The target is a secretion system C-terminal sorting domain-containing protein from Tenacibaculum.

Target sequence: MVLSAFGVVIIENCACDATLSVGGGVLTKQKSPKLYQNIPNPFSSTSTIKYFLPHDINSAYMIFTNTVGKIISKINLEDRGEVELNINSDKLPVGVYHNTLIINNKKVDSKRMIIK

Starting nanobody, numbered sequentially: EVQLQASGGGLVQAGGSLRLSCAASRSISDDVTMGWYRQAPGKQRELVASIPNFIFTRYPDSVKGRFAISRDNAENTVYLQMNSLKPEDTAVYYCNTELSKDEQFWGQGTQVTVSS

Backbone model:
């Protein structure tokens, strides 16, 4: 597996419990955090960033920066699971930006956004 | 100190729409987060929509494409437009503002009930 359909085990590979879990499988492994590229990109008025945060993290936030690293916005992320962040560019100059996902004070991923 | 007054709940058939309003007792800076949360009986309160500033909005996957948050600072009001309502959207809906991570103010809840 681990089987994607029923999740998967791993750990020292234990199993688990077994069983019973059974029928449901054992969930010893959480999905990893994920940051997706905004779509559309480039964009002129609105775009959407998807991300996923597992429940087993202590803190998360997202930083949006311009090309010289100036922070345009910082958003604390207290929700978990799959979430969409929508961007309206009406108050932002055209140009290149980065959105960076930070979890437990470490950068996990960053995506380039282009406002045209 | 901010007082928030939520309104607009009610009974609606599945597939229908409602618009919730949350009026603040004084003006709220553009960079202060406002949001809507909901709580159904026996469940934990969950984020429904967040507007951290005029650039970004944030939604969990469960409501994406159906709900839209907006803010009107001239009226000191944040709105939640809810479309394509489903019975699982039935809950008490609360608005909040988050002045800092430790300083949040909450409105009274407004009941939304979606019948099949």
């Amino acid at each position: 597996m681990v089987l994607s359909a029923f999740g998967v085990v791993i750990i020292e590979n234990c199993a688990c419990d077994a069983t019973l879990s059974v029928g449901g499988g054992v969930l010893t492994k959480q999905k990893s955090p994920k940051l997706y590229q905004n779509i559309p990109n480039p964009f002129s008025s609105t775009s959407t960033i998807k991300y996923f945060l597992p429940h087993d993290i202590n803190s998360a936030y997202m930083i949006f920066t311009n090309t010289v690293g100036k922070i345009i916005s910082k958003i604390n992320l207290e929700d978990r699971g799959e979430v969409e962040l929508n961007i309206n560019s009406d108050k932002l100059p055209v140009g290149v930006y980065h959105n960076t996902l930070i979890i437990n004070n470490k950068k996990v991923d960053s995506k380039r956004m282009i406002i045209k | 100190e901010v007082q928030l007054q939520a309104s607009g709940g009610g009974l609606v058939q599945a597939g229908g729409s409602l618009r919730l309003s949350c009026a603040a007792s004084r003006s709220i800076s553009d960079d202060v987060t406002m949001g809507w949360y909901r709580q159904a009986p026996g469940k934990q309160r969950e984020l429904v929509a967040s507007i951290p500033n005029f650039i970004f909005t944030r939604y969990p996957d469960s409501v994406k494409g159906r709900f839209a948050i907006s803010r009107d600072n001239a009226e000191n009001t944040v709105y939640l437009q809810m479309n394509s309502l489903k019975p699982e959207d039935t809950a008490v809906y609360y608005c909040n503002t988050e002045l800092s991570k430790d300083e949040q103010f909450w409105g009274q809840g407004t009941q939304v009930t979606v019948s099949s």

All structures and binding outcomes here are computed predictions, not measurements.

## Step 1: Position 55

Q: We change the binder's isoleucine 55 to glycine, in CDR2. The starting design has no reliable placement on the target, so no contacts are known. Is predicted binding increased, decreased or unchanged?

A: Decreased. The variant cannot be placed either, so contacts offer no explanation.

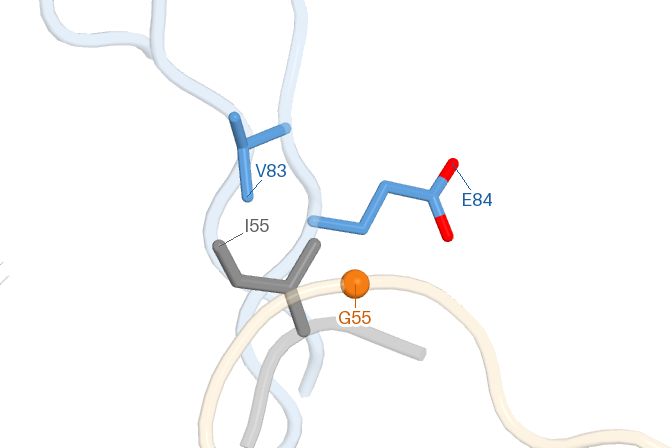
Isoleucine 55 to glycine near target Val83 and Glu84, with the old binder laid onto the new pose (old side chain gray, new orange, target blue). Here and below, any dashes link polar atoms that lie close in one sampled model; the text goes by what most predictions agree on, which may be fewer bonds.

## Step 2: Position 59

Q: A quick check on tyrosine 59 to histidine, also in CDR2 and without known contacts: predicted gain, loss or wash?

A: A wash. The pose remains uncertain.

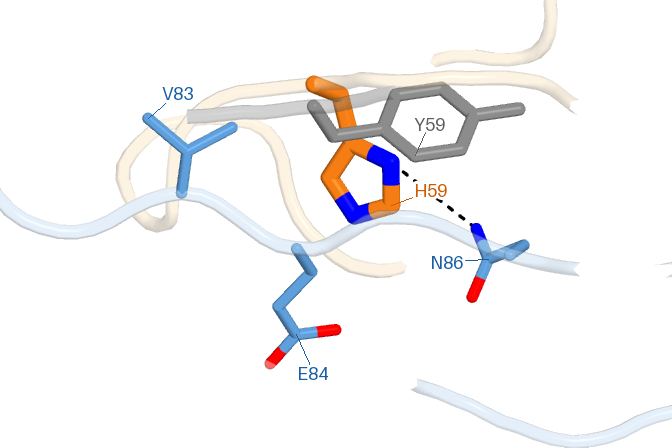
Tyrosine 59 to histidine, with target Val83, Glu84 and Asn86.

## Step 3: Positions 55 and 56

Q: After isoleucine 55 to valine and phenylalanine 56 to tyrosine, neither with known partners, is the binder predicted to bind more or less avidly?

A: Less avidly, it seems, with no trustworthy structure to say why. We keep the starting design.

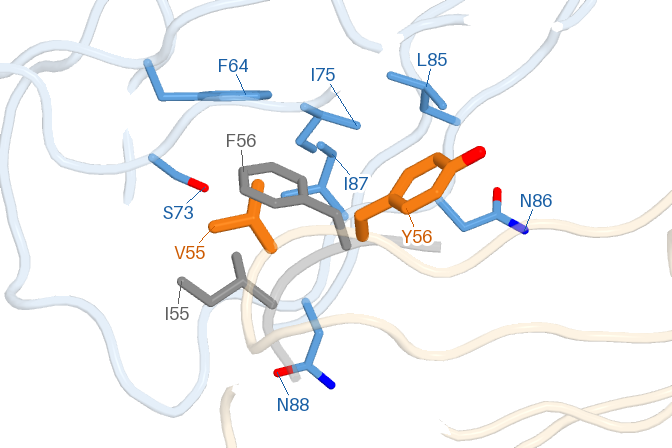
Isoleucine 55 to valine and phenylalanine 56 to tyrosine, with target Phe64, Ile75 and Ile87.

## Step 4: Positions 53 and 98

Q: What is the expected outcome of asparagine 53 to glycine in CDR2 with glutamate 98 to arginine in CDR3, both still without assignable contacts?

A: Probably improved binding, and a credible pose appears. Gly53 grazes target Ile75, and Arg98 rests against target Glu78. Glycine may let the loop bend more easily, and arginine may remove repulsion between acidic groups, though we cannot separate their effects. Both carry forward.

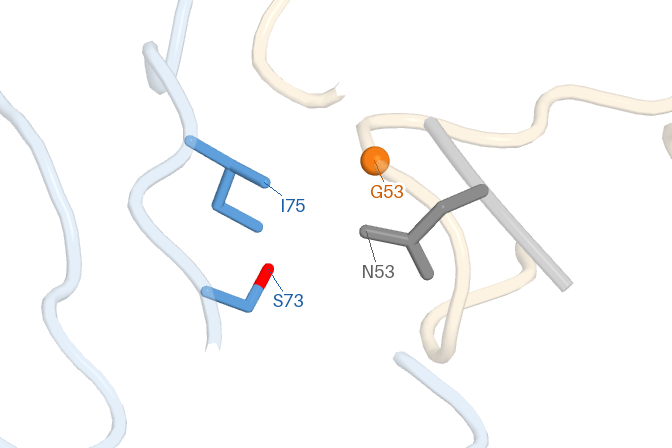
Asparagine 53 to glycine, with target Ser73 and Ile75.

## Step 5: Positions 52 and 55

Q: Take proline 52 to leucine with isoleucine 55 to glycine, both in CDR2. Pro52 lies against target Ile75. Ile55 contacts target Phe64, Ser73 and Ile87, and its backbone hydrogen-bonds to that of target Asn88. How would you classify the predicted effect?

A: Greatly decreased binding, and the pose is lost. Glycine strips away a hydrophobic side chain, a plausible cause, although leucine's share is unknown.

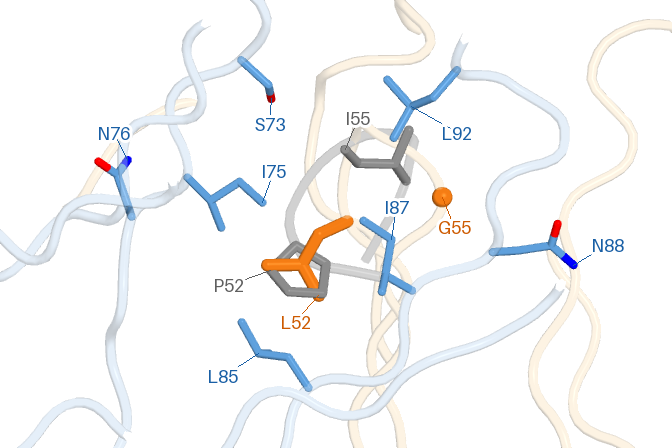
Proline 52 to leucine and isoleucine 55 to glycine, with target Ser73, Ile75 and Ile87.

## Step 6: Positions 55 and 100

Q: Now try isoleucine 55 to glutamate with serine 100 to glycine. Ile55 sits against target Phe64 and Ile87, while Ser100 in CDR3 only brushes target Glu78. Predicted gain, loss or wash?

A: A large loss, with no dependable pose. Burying a charge among nonpolar groups is probably costly, but Gly100 could contribute too.

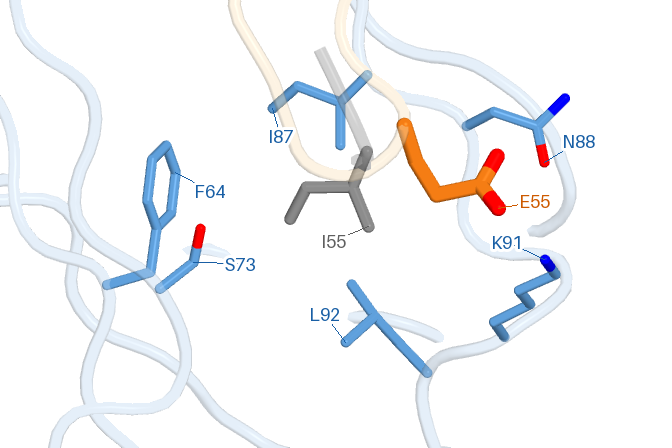
Isoleucine 55 to glutamate, with target Phe64, Ile87 and Leu92.

## Step 7: Position 55

Q: After isoleucine 55 to threonine alone, at that same patch of target Phe64, Ser73 and Ile87, is modelled binding more or less avid?

A: Far less avid, it seems, and the placement becomes unreliable. Threonine keeps isoleucine's branching but is smaller and polar, so this site probably needs hydrophobic bulk.

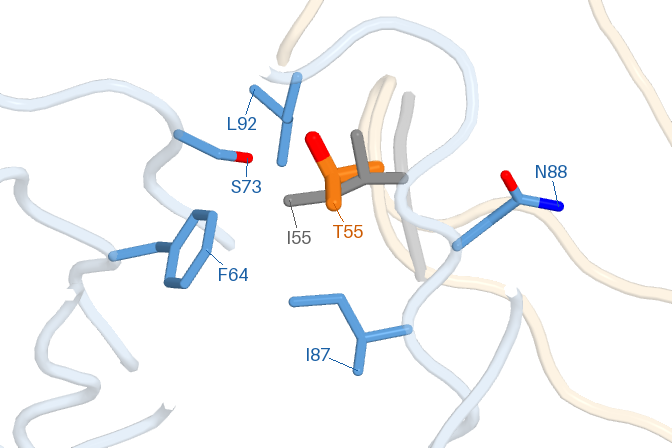
Isoleucine 55 to threonine, with target Phe64, Ser73 and Ile87.

## Step 8: Positions 52 and 58

Q: Pro52 touches target Ile75. Arg58, in CDR2, forms a salt bridge with target Asp79 and lies along target Val83 and Leu85. What do we expect from proline 52 to leucine with arginine 58 to valine?

A: Probably unchanged binding. Leu52 still meets Ile75. Val58 loses the bridge and only skims target Glu84, Leu85 and Asn86, while binder Thr57 gains a backbone hydrogen bond to Asn86. Gains and losses may cancel, and neither substitution is kept.

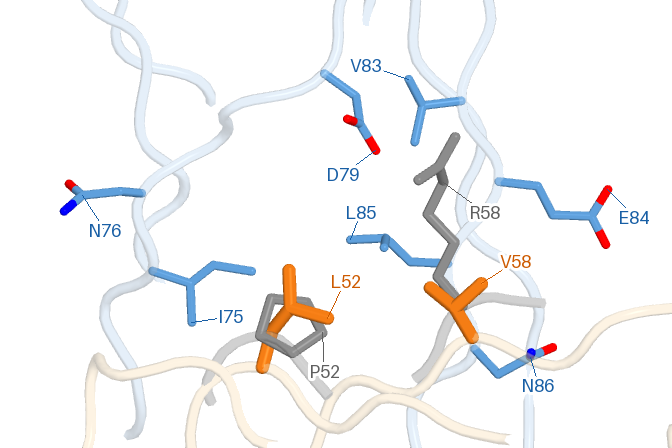
Proline 52 to leucine and arginine 58 to valine, with target Ile75, Asp79 and Leu85.

## Step 9: Position 99

Q: Leu99 in CDR3 makes no lasting contact with the target. With leucine 99 to isoleucine, is predicted binding increased, decreased or unchanged?

A: Essentially unchanged. Ile99 finds no steady partner either, which likely explains it. We keep leucine.

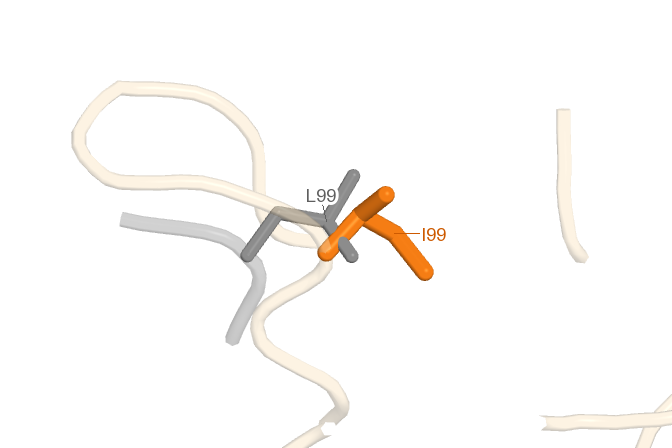
Leucine 99 to isoleucine, with the old binder laid onto the new pose and no target residue near enough to draw.

## Step 10: Positions 32 and 58

Q: Consider valine 32 to alanine with arginine 58 to lysine. Val32 in CDR1 has no steady target partner, while Arg58 bridges to target Asp79 and touches target Val83 and Leu85. Predicted gain, loss or wash?

A: A gain, and both join the best design so far. Lys58 keeps Asp79 and Leu85, and Ala32 makes no stable contact. The slimmer lysine may fit better, or alanine may act indirectly; the contacts do not decide it.

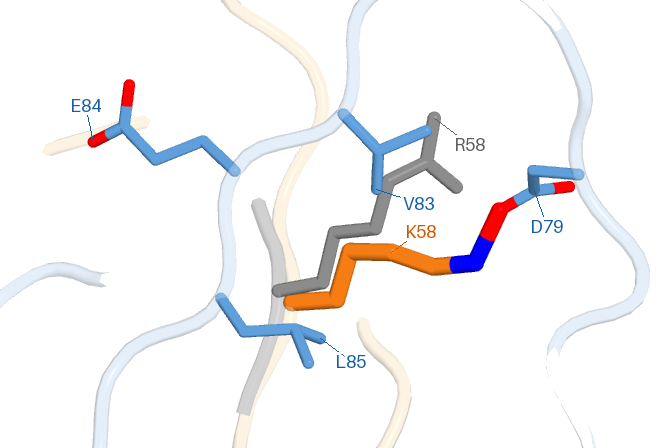
Arginine 58 to lysine, with target Asp79, Val83 and Leu85.

## Step 11: Positions 58 and 59

Q: Lys58 pairs with target Asp79 and leans on target Leu85, and Tyr59 grazes target Asn86. After lysine 58 to asparagine and tyrosine 59 to serine, is predicted binding more or less avid?

A: Much less avid, it seems, with no credible pose. Asparagine lacks lysine's charge and reach, but Val58 also gave up the bridge without such a collapse. Losing the tyrosine ring may matter too.

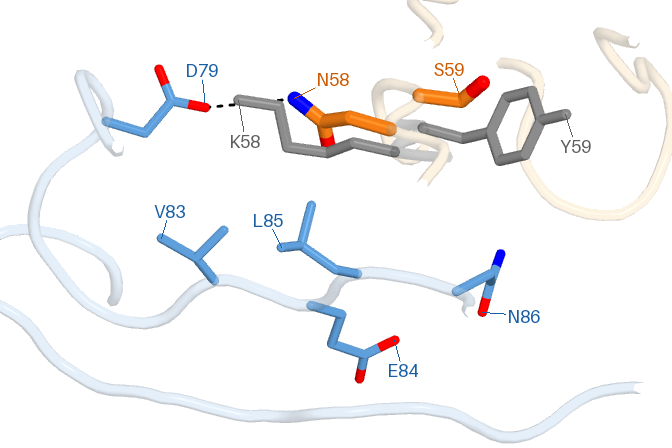
Lysine 58 to asparagine and tyrosine 59 to serine, with target Asp79, Leu85 and Asn86.

## Step 12: Positions 56 and 59

Q: Phe56 nestles among target Ile49, Ile75, Leu85 and Ile87, while Tyr59 just reaches target Asn86. What is the expected outcome of phenylalanine 56 to serine with tyrosine 59 to serine?

A: Probably much weaker binding, and the binder cannot be reliably placed. Ser56 would leave a hydrophobic hollow unfilled, though Ser59 figures in the previous loss as well.

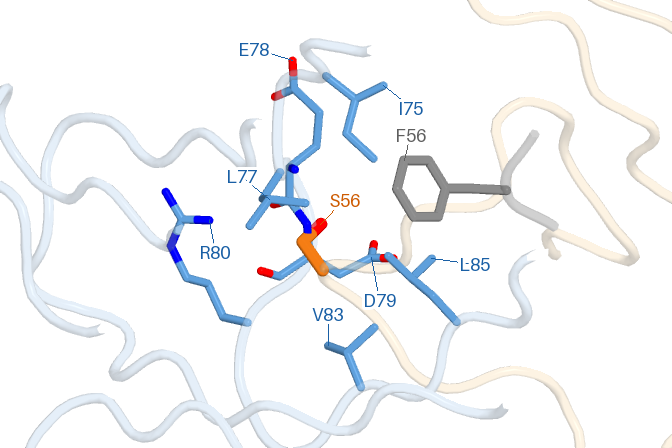
Phenylalanine 56 to serine, with the variant laid onto the earlier pose beside target Ile75, Val83 and Leu85.

## Step 13: Positions 55 and 56

Q: Ile55 now reaches target Leu92 as well as Phe64, Ser73 and Ile87, and Phe56 occupies its hydrophobic hollow. Classify the predicted effect of isoleucine 55 to threonine with phenylalanine 56 to valine.

A: Greatly decreased binding, with the pose gone. Threonine alone did as much earlier, so we learn little about valine.

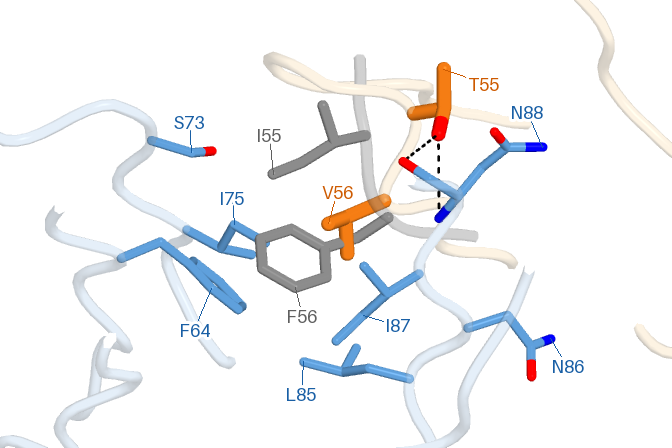
Isoleucine 55 to threonine and phenylalanine 56 to valine, with target Phe64, Ile75 and Ile87.

## Step 14: Position 52

Q: Pro52 rests on target Ile75. Is proline 52 to leucine, by itself, a predicted gain, loss or wash?

A: A gain, and we keep it. Leu52 has the same partner, while binder Phe56 now also reaches target Met62 and Phe64. Leucine may cover Ile75 better or let the loop settle deeper. This suggests that its companion substitutions masked the benefit in steps 5 and 8.

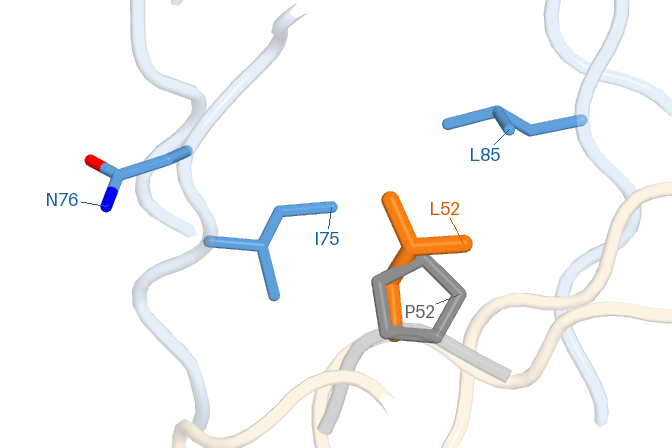
Proline 52 to leucine, with target Ile75, Asn76 and Leu85.

## Step 15: Positions 56 and 98

Q: Phe56 is surrounded by target Ile49, Met62, Phe64, Ile75, Leu85 and Ile87, and Arg98 only brushes target Glu78. After phenylalanine 56 to tyrosine and arginine 98 to histidine, is modelled binding more or less avid?

A: Far less avid, it seems, and no reliable pose remains. The pocket may not accept a hydroxyl, although losing arginine's charge could also count.

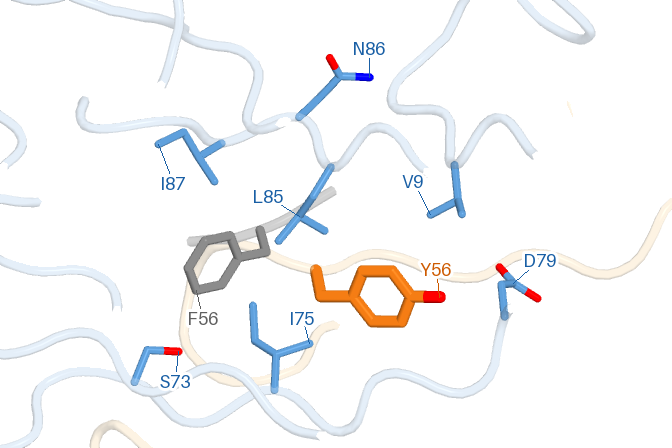
Phenylalanine 56 to tyrosine, with target Ile75, Leu85 and Ile87.

## Step 16: Positions 100 and 102

Q: Neither Ser100 nor Asp102 in CDR3 holds a steady target contact. What do we expect from serine 100 to asparagine with aspartate 102 to tyrosine?

A: Probably unchanged binding. The new side chains do not engage either, so this stretch seems peripheral. Neither is kept.

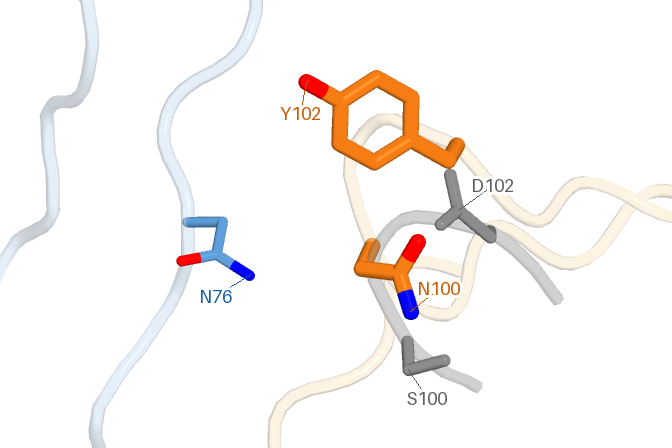
Serine 100 to asparagine and aspartate 102 to tyrosine, with target Asn76.

## Step 17: Position 58

Q: Lys58 bridges to target Asp79 and lies against target Leu85. With lysine 58 to tyrosine, is predicted binding increased, decreased or unchanged?

A: Decreased. Tyr58 only skims target Glu84 and Leu85. The Asp79 bridge disappears, as does another between binder framework Lys64 and Glu84. Losing both likely explains the drop, so lysine stays.

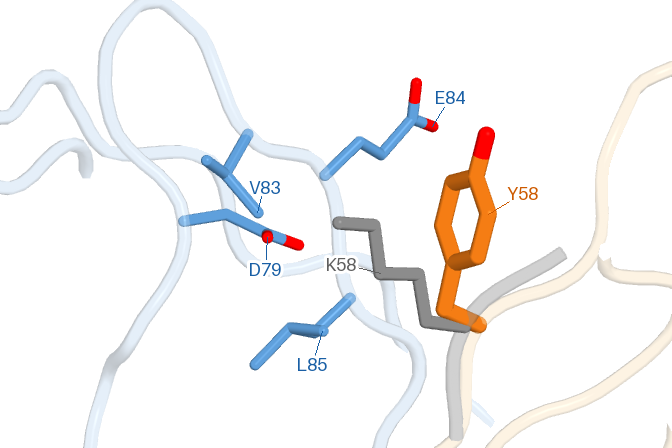
Lysine 58 to tyrosine, with target Asp79, Glu84 and Leu85.

## Step 18: Positions 56 and 59

Q: Phe56 fills its nonpolar pocket, and Tyr59 lightly touches target Asn86. Is phenylalanine 56 to lysine with tyrosine 59 to phenylalanine a predicted gain, loss or wash?

A: A large loss, with no trustworthy pose. Burying lysine's charge is the likelier cause, though neither substitution is tested alone.

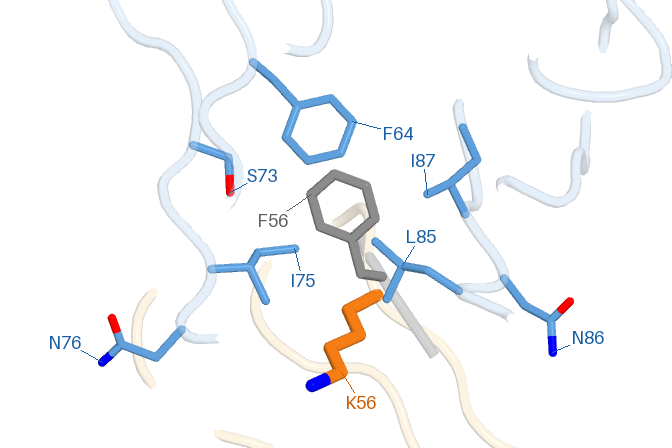
Phenylalanine 56 to lysine, with target Phe64, Ile75 and Leu85.

## What the predictions favor

The best design comes from step 14 and carries Ala32, Leu52, Gly53, Lys58 and Arg98. It is predicted to bind far better than the start, with moderate confidence in its interface.

Final sequence: EVQLQASGGGLVQAGGSLRLSCAASRSISDDATMGWYRQAPGKQRELVASILGFIFTKYPDSVKGRFAISRDNAENTVYLQMNSLKPEDTAVYYCNTRLSKDEQFWGQGTQVTVSS

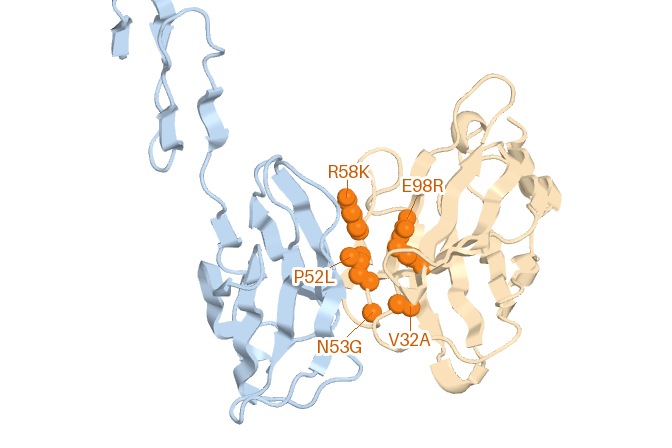
The final complex, with the target pale blue, the binder pale orange and the substituted side chains as orange spheres.

The predictions favor a hydrophobic CDR2 laid against the target's strands: leucine at 52 on target Ile75, isoleucine at 55 against target Phe64, Ile87 and Leu92, and phenylalanine at 56 in the neighboring pocket. The backbones of binder Ile55 and Thr57 hydrogen-bond to those of target Asn88 and Asn86. Beside this core, binder Lys58 and Lys64 supply positive charges for target Asp79 and Glu84. Gly53 and Arg98 are worth keeping as a pair, while binder positions 99, 100 and 102 offer little in the substitutions tried.

Avoid tyrosine at 58, be wary of serine at 59, and above all avoid smaller, polar or charged side chains at 55 and 56. Every variant altering either is predicted to bind worse, though position 56 is never changed alone.